# Nanobody substitutions against a nucleoplasmin-like domain-containing protein from Naegleria

Target sequence, possibly a single domain of the protein: MSTQLHLFVKELPASEEDPAKIFIKSLNSTSSEFELVFEDSTGEVDKELVLDLPLPSIARAHKIELKLVLPEVGFEKVFTFNLTDDGVYVLLDGTEGLKYKQQKTSF

Starting nanobody sequence, numbered sequentially along the chain: QVQLVESGGGLVQAGASLRLSCAASGSFSGVYIKAKGWYRQAPGKQRELVAAIDLVRRTTNYADSVKGRFTISRDRAKNMVYLQMNSLKPEDTAVYYCNFEYYFDGVREESWGQGTQVTVSS

In silico complex, binder last:
Amino acid sequence: MSTQLHLFVKELPASEEDPAKIFIKSLNSTSSEFELVFEDSTGEVDKELVLDLPLPSIARAHKIELKLVLPEVGFEKVFTFNLTDDGVYVLLDGTEGLKYKQQKTSF
Amino acid sequence: QVQLVESGGGLVQAGASLRLSCAASGSFSGVYIKAKGWYRQAPGKQRELVAAIDLVRRTTNYADSVKGRFTISRDRAKNMVYLQMNSLKPEDTAVYYCNFEYYFDGVREESWGQGTQVTVSS
Repeated sequence: MSTQLHLFVKELPASEEDPAKIFIKSLNSTSSEFELVFEDSTGEVDKELVLDLPLPSIARAHKIELKLVLPEVGFEKVFTFNLTDDGVYVLLDGTEGLKYKQQKTSF
Repeated sequence: QVQLVESGGGLVQAGASLRLSCAASGSFSGVYIKAKGWYRQAPGKQRELVAAIDLVRRTTNYADSVKGRFTISRDRAKNMVYLQMNSLKPEDTAVYYCNFEYYFDGVREESWGQGTQVTVSS
């Protein structure tokens, strides 16, 4: 069974030398590793990424770790949130410092 | 949280060059650096901007009095910022301060170095 993570990315600081990167890891799997799901070298991307992620058969939610790496501004952080069968919407907005939001409906 | 140390100041003659360095140390966990810059303060005057890099907008700004003579740059790997000062004039005599502007835990903060003296004699 799978559900959707809707990841909205807005103007994350980046350059060709120091691209912005986003990694995803599911905590419900002992073999999971951080997997690269977004990379940008322009700093000008404004778009939605839709990721199909597995849900455990016995749980309606599981933990996701999102690692955001912004070398251009020296930033790295792991955000943890729950993913349900209704999905989740996450915003990463770099316009005026980092804004992080997560919610059950679209932005 | 971010600590800054300037170096490279000294006494030079008019027309000479100097290169100032700013080393950043301390904890960078959760730190989102917005801008890096150099400011100066001459005796009896207010501190003024000399040069700054806005890391988010990827722009560089210089005071009119130093354009064409001074160049700000950074070492991305080492969290360093530099000020190359060419064609120095007696009017450039001041204490030069490094400044980082950043966000930490959603709060806008700044760090300042202790300053390095630059004296330009005629």

All structures and changes in binding described here are computed predictions, and none has been checked by measurement.

## V56L

What happens when the binder's Val56, in CDR2, becomes leucine? Predicted affinity is lower, so the starting design remains the current lead. Valine rests against the target's Pro13, whereas the leucine variant cannot be placed reliably on the target. Both side chains are hydrophobic, which suggests that shape matters here: leucine branches one carbon farther from the backbone.

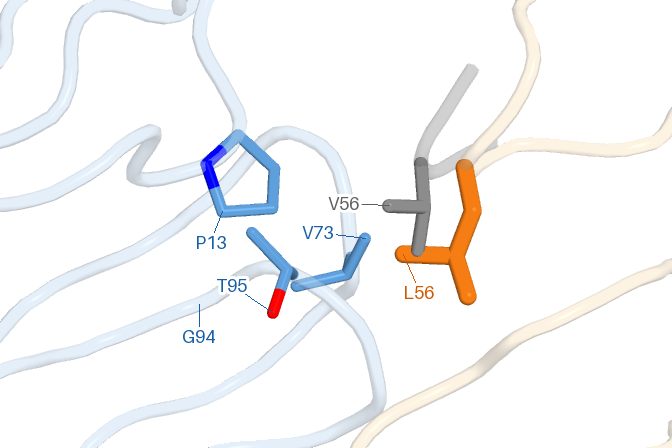
V56L is shown near Pro13, Val73, Gly94 and Thr95, with the old side chain gray, the new one orange and target residues blue. In every panel, a dashed line is a polar contact in that particular model; the text follows the consensus of the predictions, so the two can differ.

## Y32N

How does asparagine fare in place of the binder's Tyr32, in CDR1? It is predicted to weaken binding. The tyrosine lies against the target's Pro13, Leu70, Val73, Phe75, Gly97 and Leu98, and hydrogen-bonds to the backbone of Gly94. With asparagine, no dependable binding arrangement emerges. A short, polar side chain probably leaves much of this hydrophobic patch uncovered.

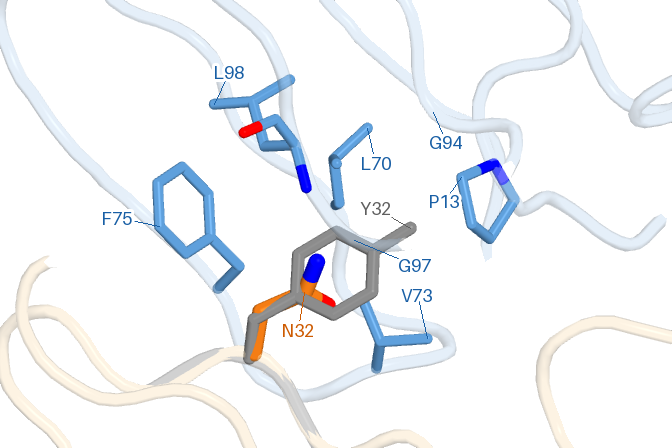
Y32N is laid onto the earlier design's pose, among target residues including Pro13, Leu70, Phe75 and Gly94.

## L55V

What does shortening the binder's Leu55, in CDR2, to valine do? Computed binding goes down. Leucine only grazes the target's Glu72 and Val73, yet the valine variant has no well-defined position on the target. Such light contacts do not explain the loss, though leucine may help to shape its own loop.

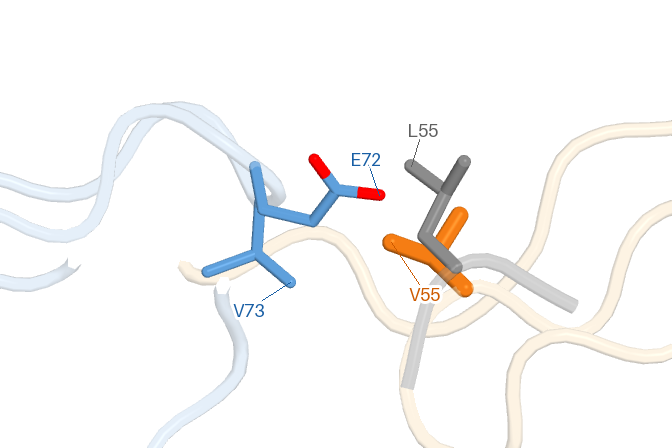
L55V is shown beside the target's Glu72 and Val73.

## R58W

What if tryptophan replaces the binder's Arg58, also in CDR2? The variant is a poorer predicted binder. Arginine hydrogen-bonds to the backbone of Ala14 and Thr42, both in target loops, while the placement of the tryptophan variant is uncertain. A long, flexible side chain tipped with hydrogen-bond donors suits exposed backbone carbonyls, and a rigid indole probably cannot reach them in the same way.

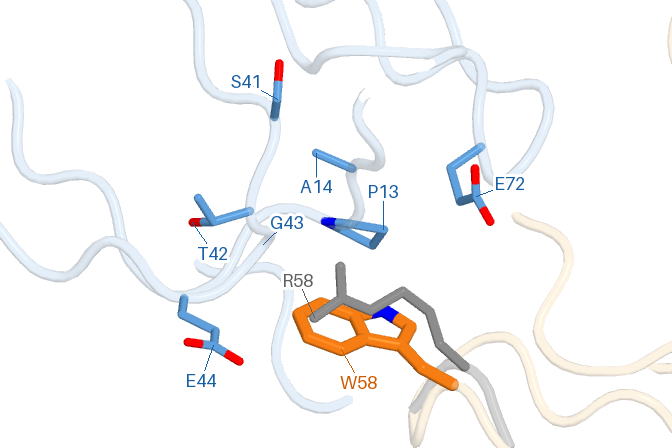
R58W is laid onto the earlier design's pose, near target residues including Ala14, Thr42 and Glu72.

## G30D

What is the effect of aspartate in place of the binder's Gly30, in CDR1? Predicted affinity is higher, and the G30D variant becomes the current lead. Glycine merely brushes the target's Phe75 and Glu76. Aspartate forms a salt bridge with Lys77, on a target strand. Pairing opposite charges where there was no side chain is a plausible source of the gain.

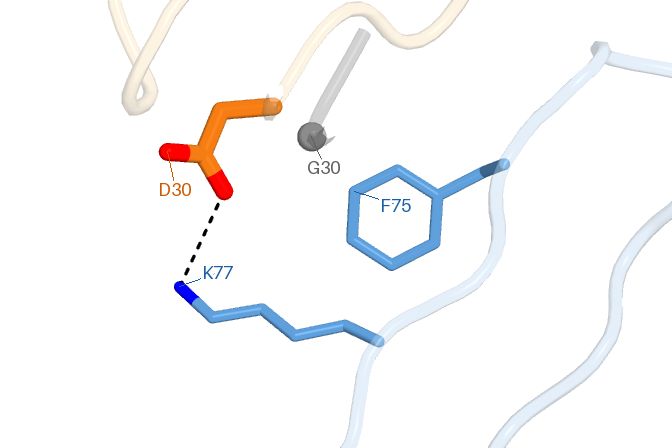
G30D is shown with the target's Phe75 and Lys77.

## Y32R

How does the current lead respond to arginine at the binder's Tyr32? It is predicted to bind much more weakly. Tyrosine's hydrophobic contacts and its hydrogen bond to the target's Gly94 give way to a complex that cannot be modelled with confidence. Arginine can donate hydrogen bonds, but its charge is probably costly to bury among the target's Leu70, Phe75 and Leu98.

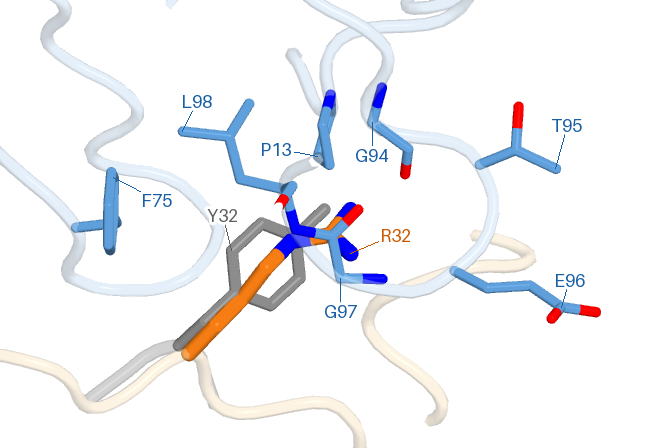
Y32R is laid onto the earlier design's pose, near target residues including Pro13, Phe75, Gly94 and Leu98.

## K36M

What follows from changing the binder's Lys36, in CDR1, to methionine? Computed binding falls sharply. The lysine makes no lasting contact with the target, yet the methionine variant has no reliable binding position. The contacts offer no explanation. Lysine may support the nanobody's own structure, or its charge may matter at a distance.

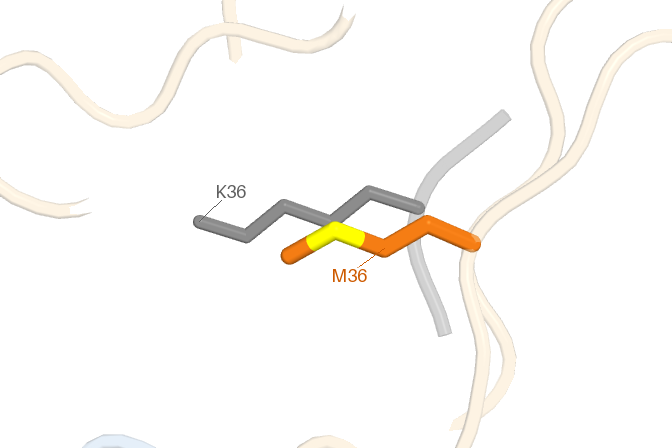
K36M is shown with no target residue close enough to be drawn.

## V56I

What does isoleucine do in place of the binder's Val56? It is predicted to strengthen binding, so the current lead now carries G30D/V56I. Isoleucine keeps valine's contact with the target's Pro13, and the binder's Tyr32 now nestles against the target's Gly94 as well as hydrogen-bonding to it. Unlike leucine, isoleucine retains valine's branch next to the backbone while adding a carbon. That may preserve the fit and fill the space a little better.

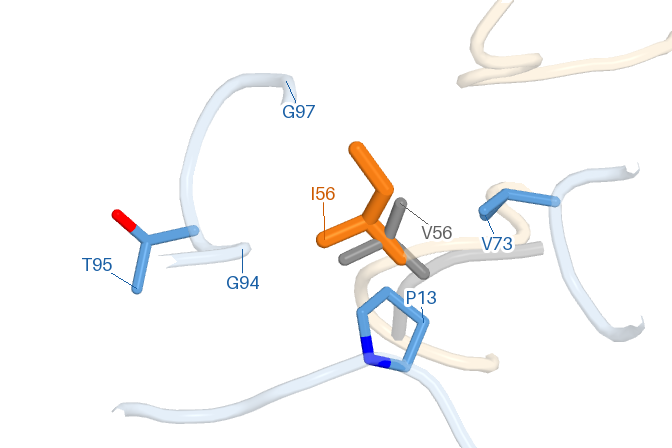
V56I is shown near the target's Pro13, Val73, Gly94, Thr95 and Gly97.

## Y32L

How does leucine perform at the binder's Tyr32? Predicted affinity is far lower. Tyrosine spans the target patch from Leu70 and Phe75 to Gly94, whereas the leucine variant finds no convincing placement. Hydrophobic character alone appears insufficient, since leucine lacks the flat ring, the reach and the hydroxyl group.

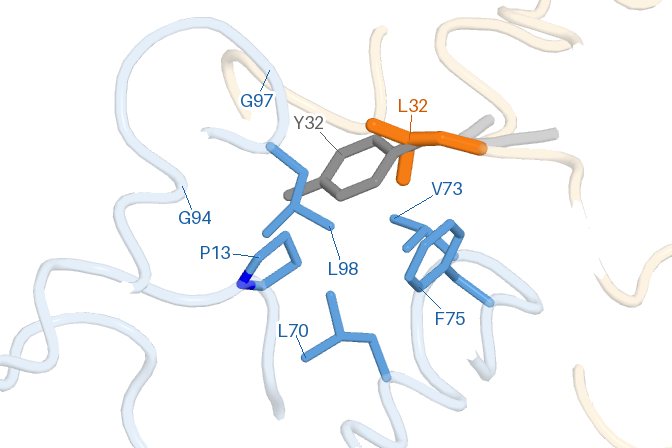
Y32L is shown among target residues including Pro13, Leu70, Phe75 and Gly94.

## Y103N

What happens when the binder's Tyr103, in CDR3, becomes asparagine? The variant is a much poorer predicted binder. Tyrosine lies against Glu96 and Gly97 in a target loop, and with asparagine the arrangement of the complex is unresolved. Glycine leaves the backbone open to a flat ring, and a small amide probably covers too little of that surface.

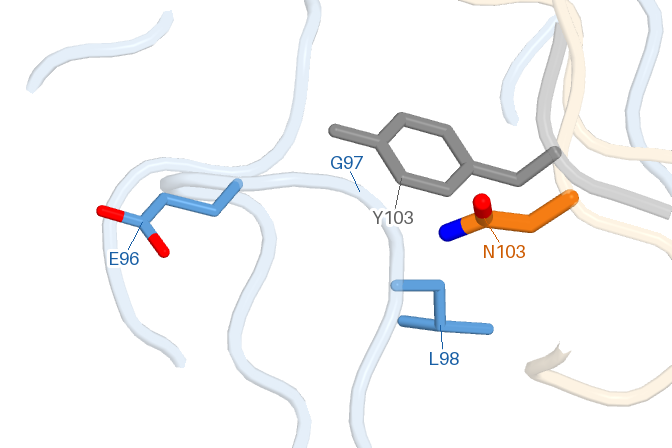
Y103N is shown beside the target's Glu96, Gly97 and Leu98.

## D30Y

What if the binder's Asp30 is exchanged for tyrosine? Computed binding drops steeply. Aspartate pairs with the target's Lys77, while the tyrosine variant cannot be positioned with any certainty. The substitution removes the negative charge and adds a bulky ring where glycine originally sat, and either change could contribute.

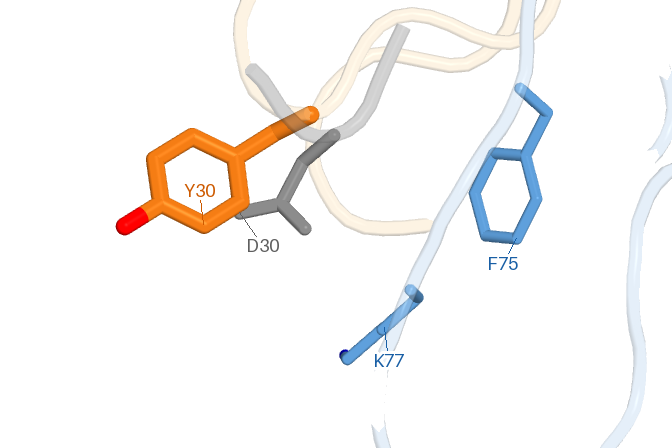
D30Y is shown with the target's Phe75 and Lys77.

## Y32W

How does a larger aromatic residue, tryptophan, fare at the binder's Tyr32? It is predicted to weaken binding greatly. No trustworthy binding arrangement replaces tyrosine's close fit among the target's Pro13, Leu70, Val73 and Phe75. The indole may be too wide for this space, and it has no hydroxyl to offer the backbone of Gly94.

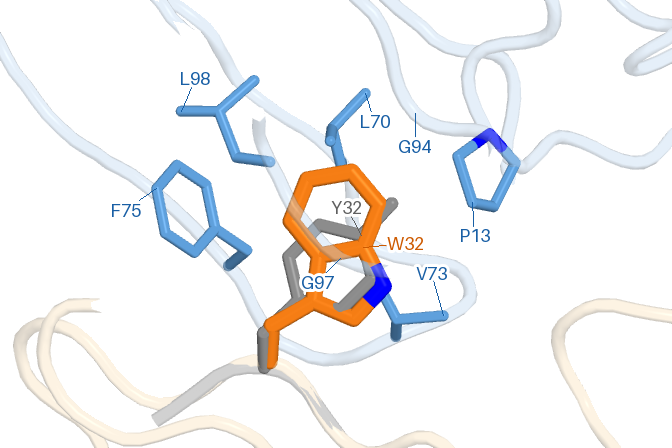
Y32W is shown among target residues including Pro13, Val73, Phe75 and Gly94.

## Y32G

What does replacing the binder's Tyr32 with glycine do? Predicted affinity is much lower. Nothing remains of the side chain that covered the target's hydrophobic patch, and the variant's position is poorly defined. Glycine probably leaves a cavity and may loosen CDR1. Together with the asparagine, arginine, leucine and tryptophan variants, this suggests that the site needs tyrosine's particular combination of size, flatness and hydrogen bonding.

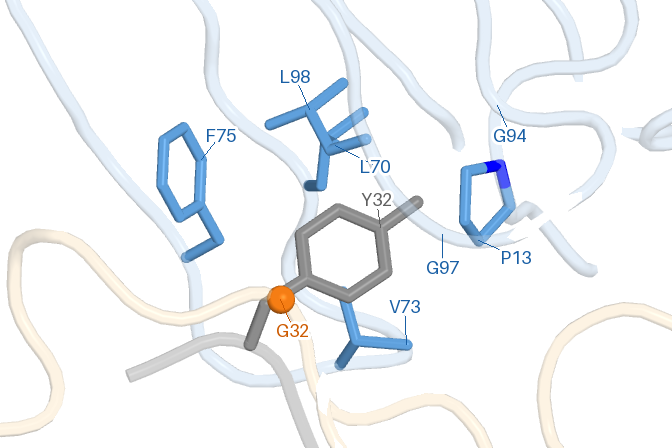
Y32G is shown among target residues including Leu70, Phe75, Gly94 and Leu98.

## L55M

What is the effect of methionine at the binder's Leu55? The variant is predicted to bind more weakly. Both side chains only skim the target's Pro13, Glu72 and Val73. Elsewhere, the binder's Arg58 gains contact with the target's Ala14 and Glu72, while Tyr32 loses its snug fit against Gly94. Since valine also lowers predicted affinity, leucine's shape may help to position neighbouring binder residues.

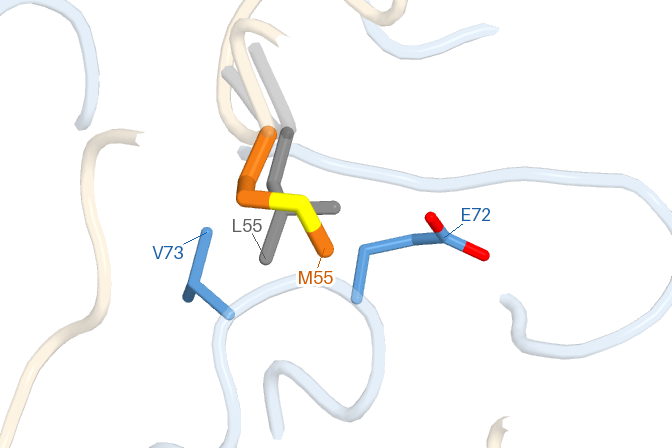
L55M is shown beside the target's Glu72 and Val73.

## D30Q

How does glutamine compare with the binder's Asp30? Computed binding goes down. The salt bridge to the target's Lys77 is reduced to a glancing contact. Glutamine is polar but neutral and slightly longer, so it probably cannot reproduce the attraction between a carboxylate and the lysine.

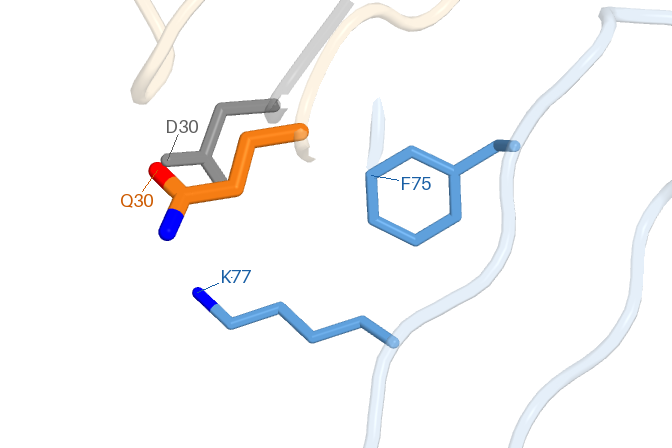
D30Q is shown with the target's Phe75 and Lys77.

## Y103T

What if threonine takes the place of the binder's Tyr103? Predicted affinity is far lower. The ring that rests on the target's Glu96 and Gly97 is gone, and the variant lacks a dependable placement. Threonine keeps a hydroxyl but, like asparagine, is short and polar. Both results point to the ring's broad surface as the likely useful feature.

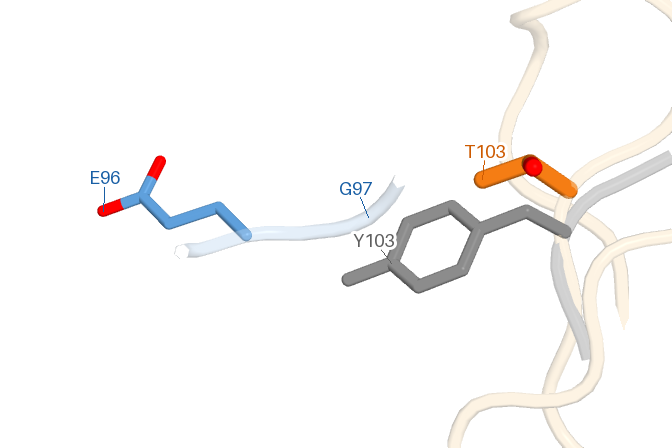
Y103T is shown beside the target's Glu96 and Gly97.

## D30R

What does reversing the charge of the binder's Asp30 with arginine do? It is predicted to weaken binding substantially. The salt bridge with the target's Lys77 disappears, and arginine makes no persistent contact of its own. The binder's Tyr32 also stops pressing against the target's Gly94. Repulsion from Lys77 could explain why arginine fares worse than glutamine, although the tyrosine result suggests that bulk may be unwelcome too.

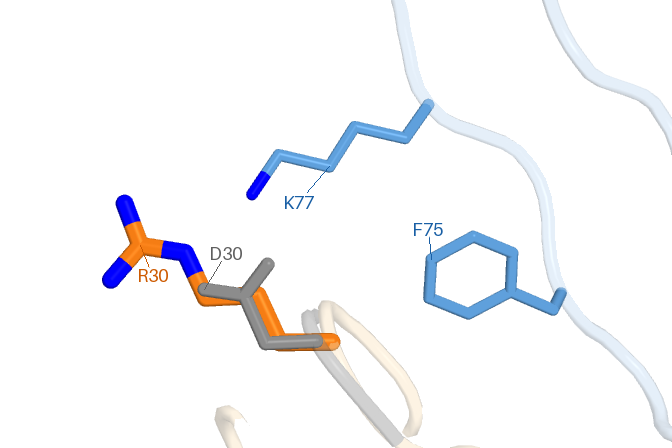
D30R is shown with the target's Phe75 and Lys77.

## I33W

What happens when the binder's Ile33, in CDR1, becomes tryptophan? The variant is predicted to bind more tightly and becomes the current lead. Isoleucine forms a backbone-to-backbone hydrogen bond with the target's Val73. Tryptophan keeps that bond and also lays its side chain against Val73. The binder's Asp30 loses its salt bridge with the target's Lys77, so the added hydrophobic contact appears to outweigh that loss.

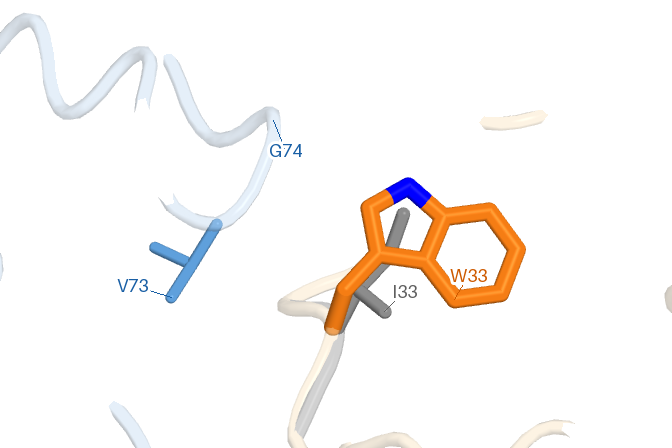
I33W is shown beside the target's Val73 and Gly74.

## The resulting design

The best design overall carries G30D/I33W/V56I. Its predicted affinity is far higher than that of the starting nanobody, and its modelled interface is moderately confident.

Final sequence: QVQLVESGGGLVQAGASLRLSCAASGSFSDVYWKAKGWYRQAPGKQRELVAAIDLIRRTTNYADSVKGRFTISRDRAKNMVYLQMNSLKPEDTAVYYCNFEYYFDGVREESWGQGTQVTVSS

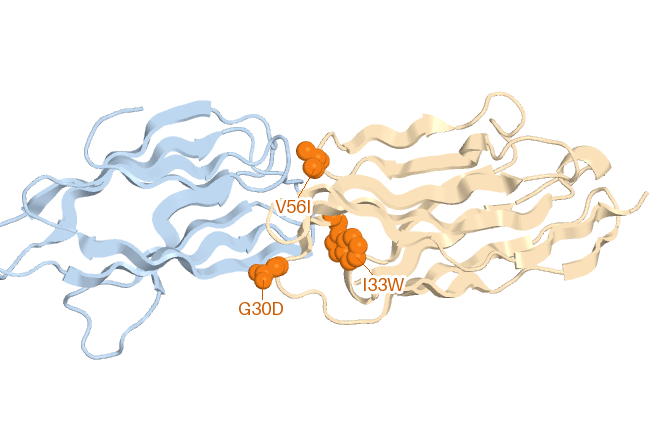
The whole final complex is shown with the target pale blue, the binder pale orange and the side chains that differ from the start as orange spheres.

## What this target wants from a binder

The predictions favor tyrosine at binder position 32, covering the target's Pro13, Leu70, Val73, Phe75 and Leu98 and hydrogen-bonding to the backbone of Gly94. Around it, they favor tryptophan at 33 against Val73, the beta-branched isoleucine at 56 against Pro13, and tyrosine at 103 over Glu96 and Gly97.

The modelled polar contacts rely largely on arginines. The binder's Arg58 reaches the backbone of the target's Ala14 and Thr42. In the framework, Arg74 forms a salt bridge with the target's Glu72, and Arg76 pairs with Asp18 and Glu72, although neither arginine was varied. Aspartate is the favored residue among those tried at binder position 30, but its salt bridge with Lys77 is absent from the final model, and its value alongside Trp33 is untested.

The predictions argue against replacing Tyr32, and against small polar residues at 103, leucine at 56, tryptophan at 58, and bulky, positive or amide side chains at 30. They also favor keeping the binder's Leu55 and Lys36, where substitutions lower predicted affinity despite little or no direct contact with the target.